Side-chain swaps in a nanobody against a Caballeronia DSBH domain protein

The starting design is a nanobody that sets its three binding loops, CDR1 to CDR3, against strands and loops of a DSBH domain containing protein from Caballeronia. All structures and outcomes here are model predictions, untested by experiment.

Target: MLDAKLINLSAVAEQTKAGYFNQVLTKVNDHAVHLSVMDAPFFWHFHPDSDEVFIVIEGVLLVELETARYELKEGEMLTVPAGVRHRTSPLTPRSVNLTVEKINAESVRVS

Starting nanobody: QVQLVESGGGLVQAGGSLRLSCAASGFTFSTEVMYWYRQAPGKEREWVAAISSDGGITRYADSVKGRFTISRDNAKNTVYLQMNSLKPEDTAVYYCNVKRLRSPYSSGDYWGQGTQVTVSA

Structure prediction before any mutation:
Amino acid sequence: MLDAKLINLSAVAEQTKAGYFNQVLTKVNDHAVHLSVMDAPFFWHFHPDSDEVFIVIEGVLLVELETARYELKEGEMLTVPAGVRHRTSPLTPRSVNLTVEKINAESVRVS
Amino acid sequence: QVQLVESGGGLVQAGGSLRLSCAASGFTFSTEVMYWYRQAPGKEREWVAAISSDGGITRYADSVKGRFTISRDNAKNTVYLQMNSLKPEDTAVYYCNVKRLRSPYSSGDYWGQGTQVTVSA
């Protein structure tokens, strides 16, 4: 990417009114920033080769680990380390979050 | 077979209280987030409350916050909605709901038959 890239997160999220949406917005070196819109839980999984940062920009996202649960409100973030099993669910009718992880991070479904 | 059966609805005067129950079967209840929704005549179904799988985290729509309490009993596979300080605007059919992933790109919504709540002035 040779030029600066301005992205309006709310505008991207508004493209999805219902259902699930995940899109790579931009890259930073060997990591990618994704935007996710959710209205139902995602499945349990882990990333063997990458940490994953969650940053909530709309609604409330429940992040469940085997050992703990985190309620992420707007403006909060959580790092889930590589190999740690987790599941995300909106606690509001809809949630919007960013993730940051390695480009092409592997995803292994547990259940 | 996922089944959700609501009960506890009825007629109540404004300012009164009701407790709704939803009995769940056909899935592992203790691992799922549970929801309450409601639908007033001529209106779209709207979200009311959500509760995490172990009951430790709850969220509410602004219109019911402070008046309604969602809870669950995982030993009985039951989710509850305690409704206090009821208003005529709370008149609706109340549904419990579970959302389960059917595939990576779609989810399954499961609903009960609903229970009618009528709040008289």

Residues are numbered sequentially along each chain, without an antibody numbering scheme. In CDR1, the Thr31 backbone and Glu32 engage target Arg87, and Tyr35 reaches target Pro90. Framework Trp47 rests on target Thr92 and Pro93. CDR2 covers target Val60 and Leu91 and meets the charged Glu64, Arg69 and Glu71. In CDR3, Lys99 and Leu101 touch target Ala40 and Phe43. Each trial modifies the parent sequence, meaning the best design so far, and is compared with it.

Trial 1. The swap is isoleucine 57 to lysine, in CDR2, where the isoleucine lies against target Glu71 and Leu91. Predicted binding comes out far weaker than for the parent sequence, which stays. No reliable pose emerges. Lysine could in principle pair with Glu71, but the site probably needs a compact nonpolar group beside Leu91.

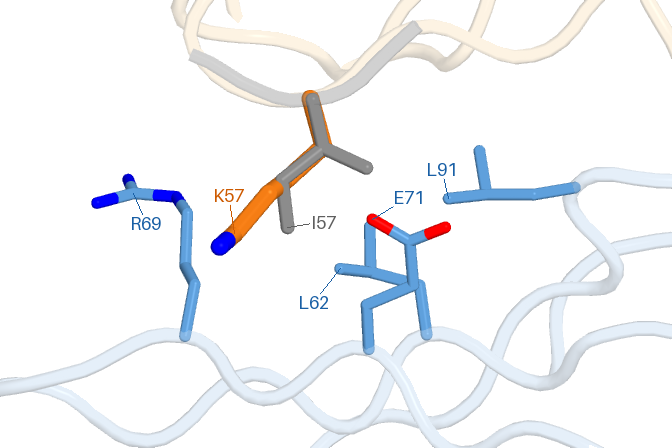
Isoleucine 57 to lysine near target Leu62, Arg69, Glu71 and Leu91, with the old side chain gray, the new one orange and target residues blue. Here and below, any dashes link polar atoms that lie close in one sampled model; the text counts only contacts that most of the models share.

Trial 2. Today's swap is alanine 50 to tryptophan, replacing a CDR2 methyl group that touches target Leu91. Predicted call: it greatly reduces binding, and is dropped. The variant has no dependable placement, likely because a large ring cannot fit where alanine already reaches the target.

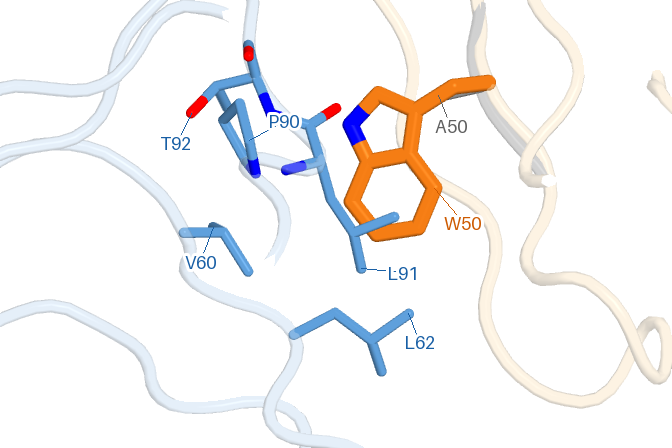
Alanine 50 to tryptophan, overlaid on the parent's pose, near target Val60, Leu62, Pro90, Leu91 and Thr92.

Trial 3. Valine 33 goes to serine and isoleucine 57 to leucine. Val33, in CDR1, only grazes target Leu62, Ser89 and Leu91, while Ile57 contacts Glu71 and Leu91. The expected affinity trails that of the parent sequence by a wide margin, so neither is kept. The pose is uncertain. Either lost nonpolar surface at 33 or altered branching at 57 could be responsible.

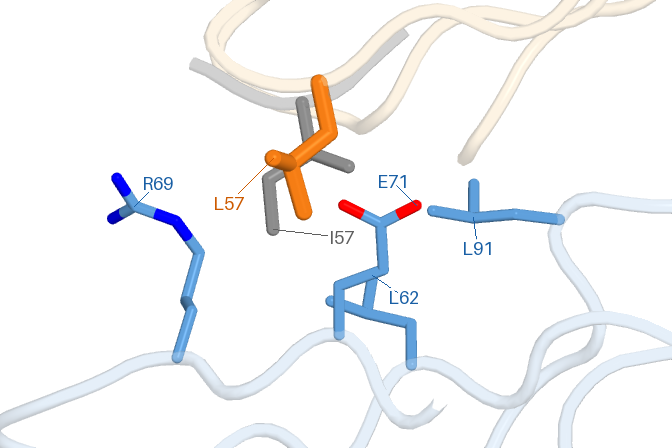
Isoleucine 57 to leucine near target Leu62, Arg69, Glu71 and Leu91.

Trial 4. Arginine 59 goes to tyrosine. This CDR2 arginine lies along target Val60, Glu71 and Leu91 and forms a salt bridge with Glu71. Modelled binding comes out weaker, and the parent sequence stands. Tyr59 keeps Val60 and reaches Thr92, but gives up Glu71 and Leu91, while nanobody Trp47 loses Thr92. The stiff ring may be disturbing its neighbour's fit.

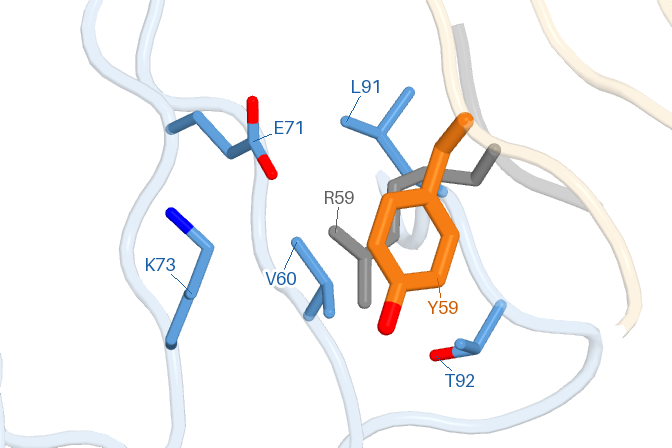
Arginine 59 to tyrosine near target Val60, Glu71, Lys73, Leu91 and Thr92.

Trial 5. Serine 53 goes to alanine and proline 104 to isoleucine. Ser53, in CDR2, hydrogen bonds to target Glu64; Pro104, in CDR3, has no lasting contact. Predicted call: the pair does little to binding, and is not adopted. Neither new residue holds onto the target. The serine's hydrogen bond seems dispensable, unless the two swaps offset each other.

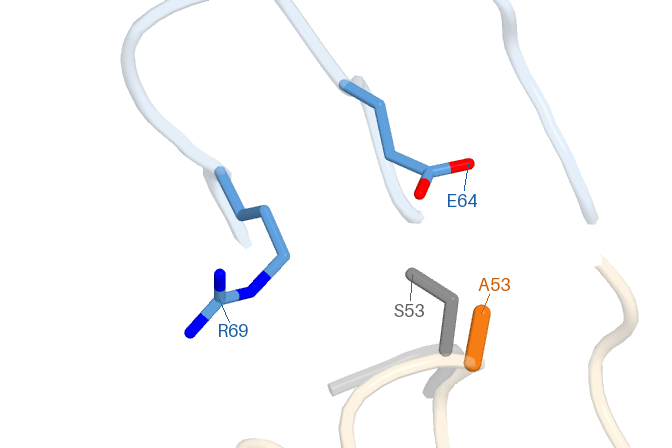
Serine 53 to alanine near target Glu64 and Arg69.

Trial 6. Isoleucine 57, against target Glu71 and Leu91, goes to proline, and leucine 101, against target Phe43, goes to glutamine. The computed affinity trails that of the parent sequence, which is retained. No convincing pose is found. Proline may distort CDR2, and glutamine is a polar partner for an aromatic ring, but their effects cannot be separated.

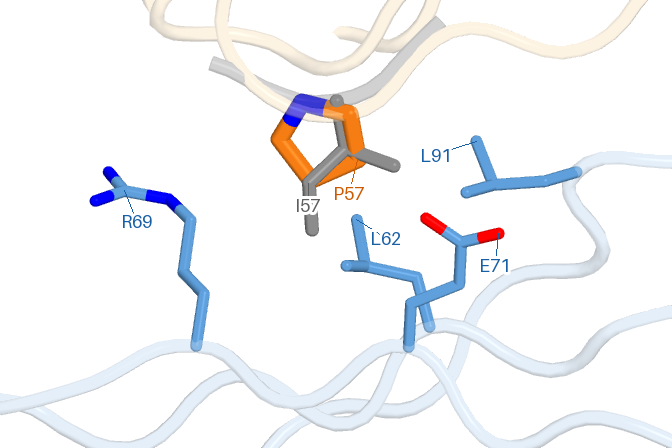
Isoleucine 57 to proline near target Leu62, Arg69, Glu71 and Leu91.

Trial 7. Alanine 50 goes to glutamine and arginine 59 to tryptophan. Both old residues touch target Leu91, and the arginine also meets Val60 and Glu71. Predicted binding comes out far weaker, and both swaps are discarded. The nanobody has no settled position. Crowding near Leu91 is plausible, in keeping with the earlier large rings at these sites, though either swap could dominate.

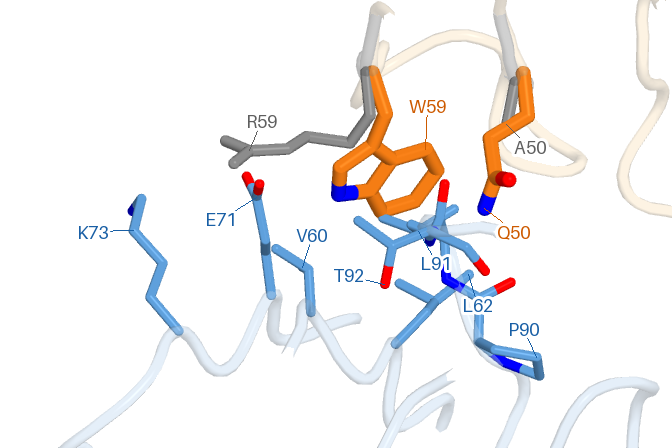
Arginine 59 to tryptophan and alanine 50 to glutamine, overlaid on the parent's pose, near target Val60, Leu62, Glu71, Pro90, Leu91 and Thr92.

Trial 8. Leucine 101, the CDR3 contact with target Phe43, goes to valine. Predicted call: it enhances binding, and Val101 enters the parent sequence. Valine keeps Phe43 and adds Pro41. Its shorter, still nonpolar side chain probably lets the loop nestle against both rings.

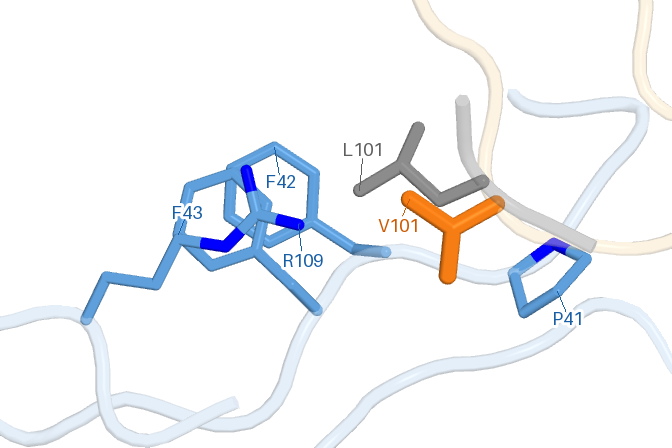
Leucine 101 to valine near target Pro41, Phe42, Phe43 and Arg109.

Trial 9. Isoleucine 57, which now rests on target Glu71, goes to arginine. The predicted affinity falls far below that of the parent sequence, so isoleucine stays. No trustworthy pose results. As with lysine, a long cation seems a poor substitute for a compact hydrophobe, and nearby target Arg69 may repel it.

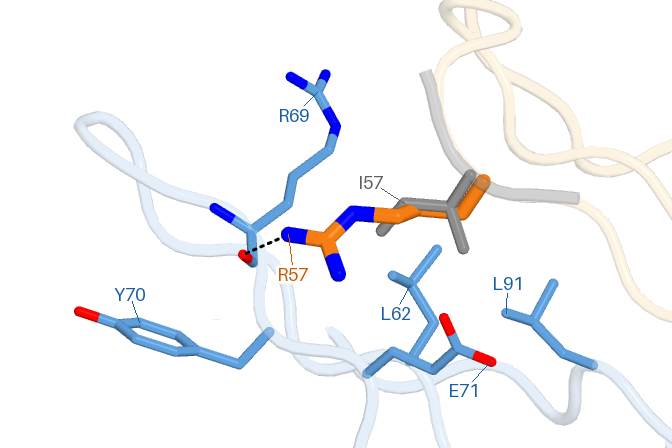
Isoleucine 57 to arginine near target Leu62, Arg69, Tyr70, Glu71 and Leu91.

Trial 10. Isoleucine 57, again starting against target Glu71, goes to serine. Modelled binding comes out far weaker, and the swap is set aside. The placement is again unreliable. Serine is small and neutral, so excess length or charge cannot be the whole explanation at this site; isoleucine's nonpolar shape likely matters.

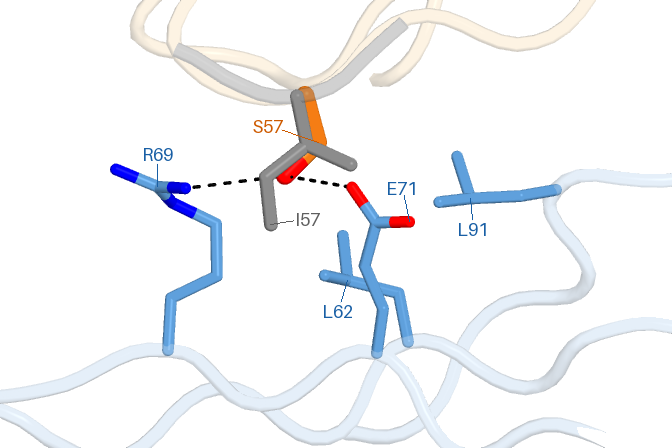
Isoleucine 57 to serine near target Leu62, Arg69, Glu71 and Leu91.

Trial 11. In CDR1, threonine 31 goes to valine and tyrosine 35 to tryptophan. The Thr31 backbone hydrogen bonds to target Arg87, and Tyr35 to the backbone of target Pro90. Predicted call: the pair enhances binding, and both join the parent sequence. Val31 keeps the backbone bond, which needs no particular side chain. Trp35 trades its predecessor's hydrogen bond for packing across Pro90, Leu91, Thr92 and Pro93, while nanobody Lys99 leaves target Ala40. The broader ring is a plausible source of the gain, but neither swap is tested alone.

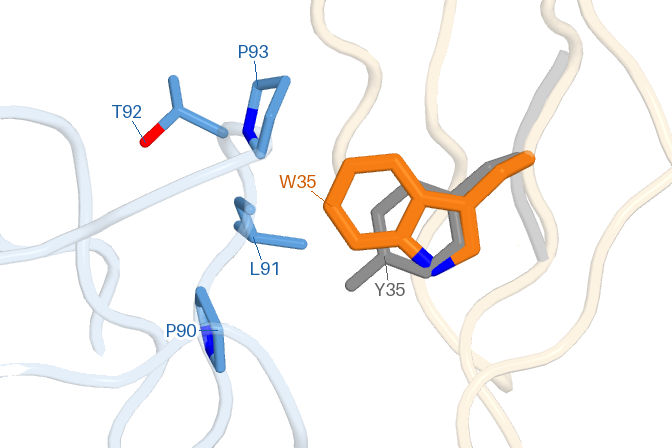
Tyrosine 35 to tryptophan near target Pro90, Leu91, Thr92 and Pro93.

Trial 12. Arginine 59, touching target Val60 and Leu91 and paired with Glu71, goes to proline. The expected affinity trails that of the parent sequence, which is unchanged. Pro59 retains only Leu91. It may be too short to reach Val60, and it could strain the nanobody's backbone.

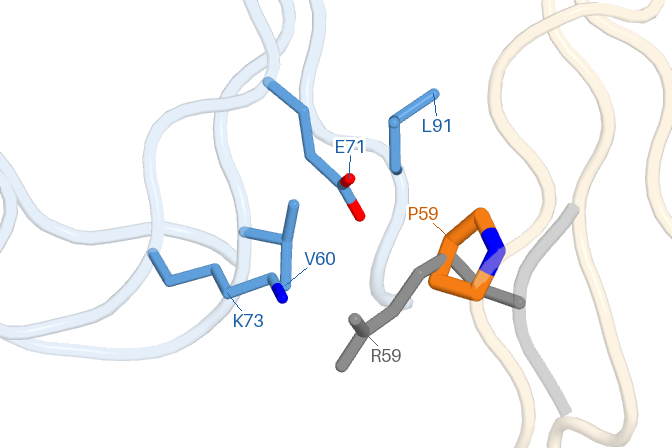
Arginine 59 to proline near target Val60, Glu71, Lys73 and Leu91.

Trial 13. Aspartate 54, in CDR2, goes to glutamate. The aspartate leans on target Arg69 and forms a salt bridge with it. Predicted binding comes out about equal, so Asp54 remains. Glu54 preserves both interactions, and nanobody Ser53 regains a hydrogen bond to target Glu64. The flexible arginine apparently accommodates either acid.

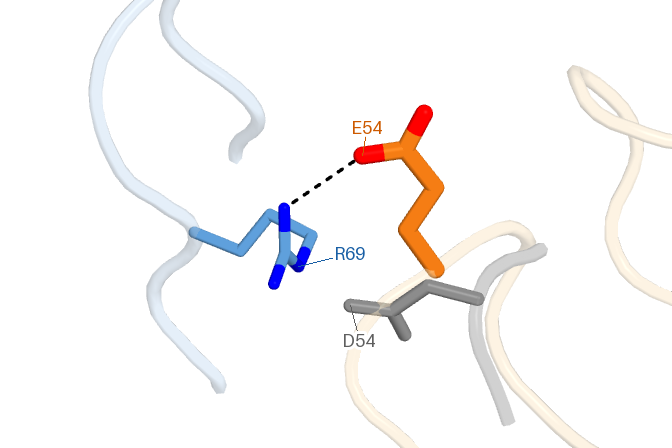
Aspartate 54 to glutamate beside target Arg69.

Trial 14. Valine 33, now seated on target Leu91, goes to isoleucine. Predicted call: it leaves binding about the same, and is not carried forward. Ile33 also rests on Leu91, and the extra carbon seems to find nothing new to cover.

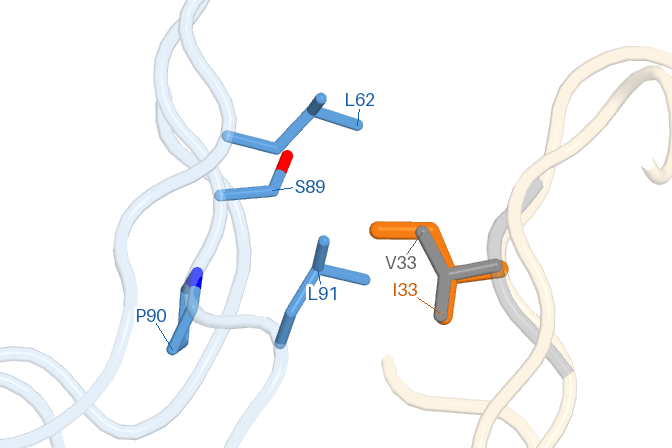
Valine 33 to isoleucine near target Leu62, Ser89, Pro90 and Leu91.

Trial 15. Arginine 59 goes to glutamate, reversing the charge of a residue that touches target Val60 and Leu91 and pairs with Glu71. The computed affinity exceeds that of the parent sequence, and Glu59 is adopted. It keeps Val60, loses Leu91 and sits close to the like-charged Glu71. These contacts do not explain the gain. Target Lys73 is nearby, but no salt bridge to it appears.

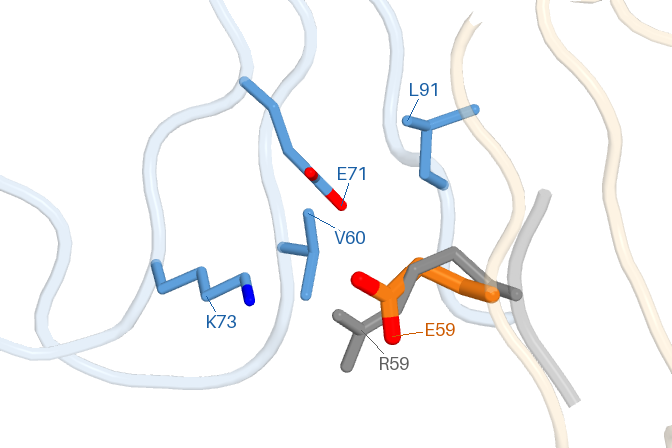
Arginine 59 to glutamate near target Val60, Glu71, Lys73 and Leu91.

Trial 16. Arginine 102, which forms a salt bridge from CDR3 to target Asp39, goes to glycine. Predicted binding comes out weaker, and the arginine is kept. Gly102 makes no stable contact, and the interface shifts. Nanobody Val33 leaves Leu91, and Ile57 picks up Arg69. Trp35 loses its packing on Pro90 and Leu91, instead touching Pro41 and hydrogen bonding to the Leu91 backbone. The salt bridge probably helps hold the pose, and glycine may also loosen the loop.

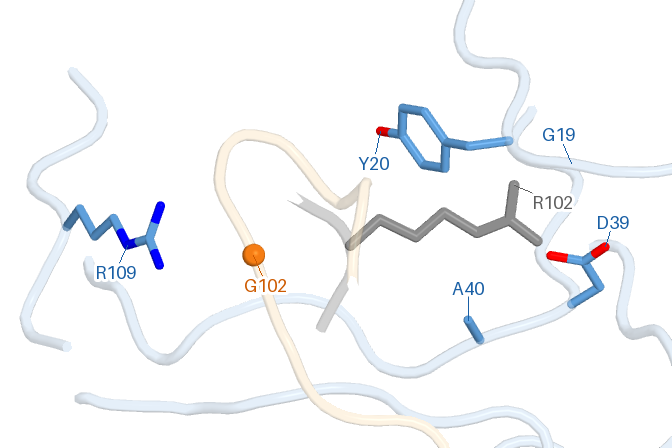
Arginine 102 to glycine near target Gly19, Tyr20, Asp39, Ala40 and Arg109.

Trial 17. Aspartate 54, paired with target Arg69, goes to asparagine, and valine 101, on target Pro41 and Phe43, goes to isoleucine. Predicted call: the pair reduces binding, and is dropped. Asn54 still touches Arg69 but cannot form a salt bridge. Ile101 keeps Phe43 and, like the original leucine, misses Pro41. Either loss could account for the decline.

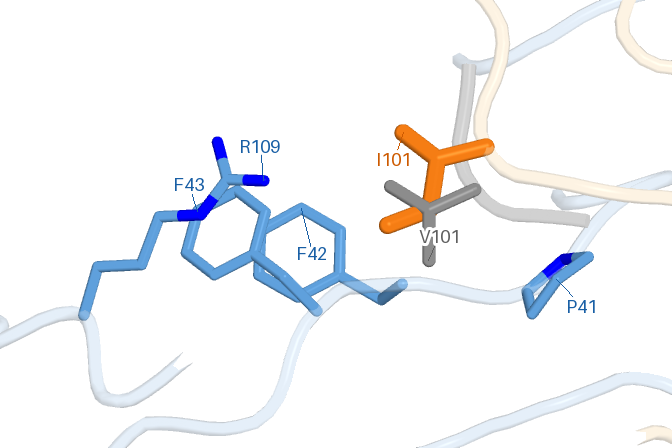
Valine 101 to isoleucine near target Pro41, Phe42, Phe43 and Arg109.

The best design is the one from trial 15, carrying Val31, Trp35, Glu59 and Val101. It has a confidently modelled interface and is predicted to bind far better than the starting design.

Final nanobody: QVQLVESGGGLVQAGGSLRLSCAASGFTFSVEVMWWYRQAPGKEREWVAAISSDGGITEYADSVKGRFTISRDNAKNTVYLQMNSLKPEDTAVYYCNVKRVRSPYSSGDYWGQGTQVTVSA

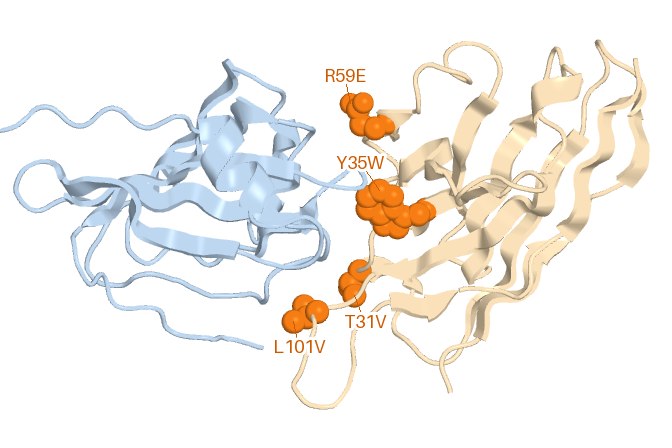
The final complex, with the target pale blue, the nanobody pale orange and side chains that differ from the start as orange spheres.

The predictions favor close nonpolar packing on the target stretch from Pro90 to Pro93. The nanobody supplies it with broad rings at 35 and 47, valine or isoleucine at 33, a small alanine at 50, and isoleucine at 57, which also meets target Glu71. A compact valine at 101 suits target Pro41 and Phe43.

Around this packing, the favored design puts an acid at 54 against target Arg69 and arginine at 102 against target Asp39. Glu32 and the backbone at 31 engage target Arg87, although neither contact is removed in any trial. Glutamate is preferred at 59, beside target Val60, for reasons the contacts leave open, and the hydroxyl at 53 appears optional.

The predictions argue against bulk at 50, polar or positively charged residues at 57, tyrosine or proline at 59, and glycine at 102. A nearby opposite charge on the target is not, by itself, a reason to choose a charged side chain.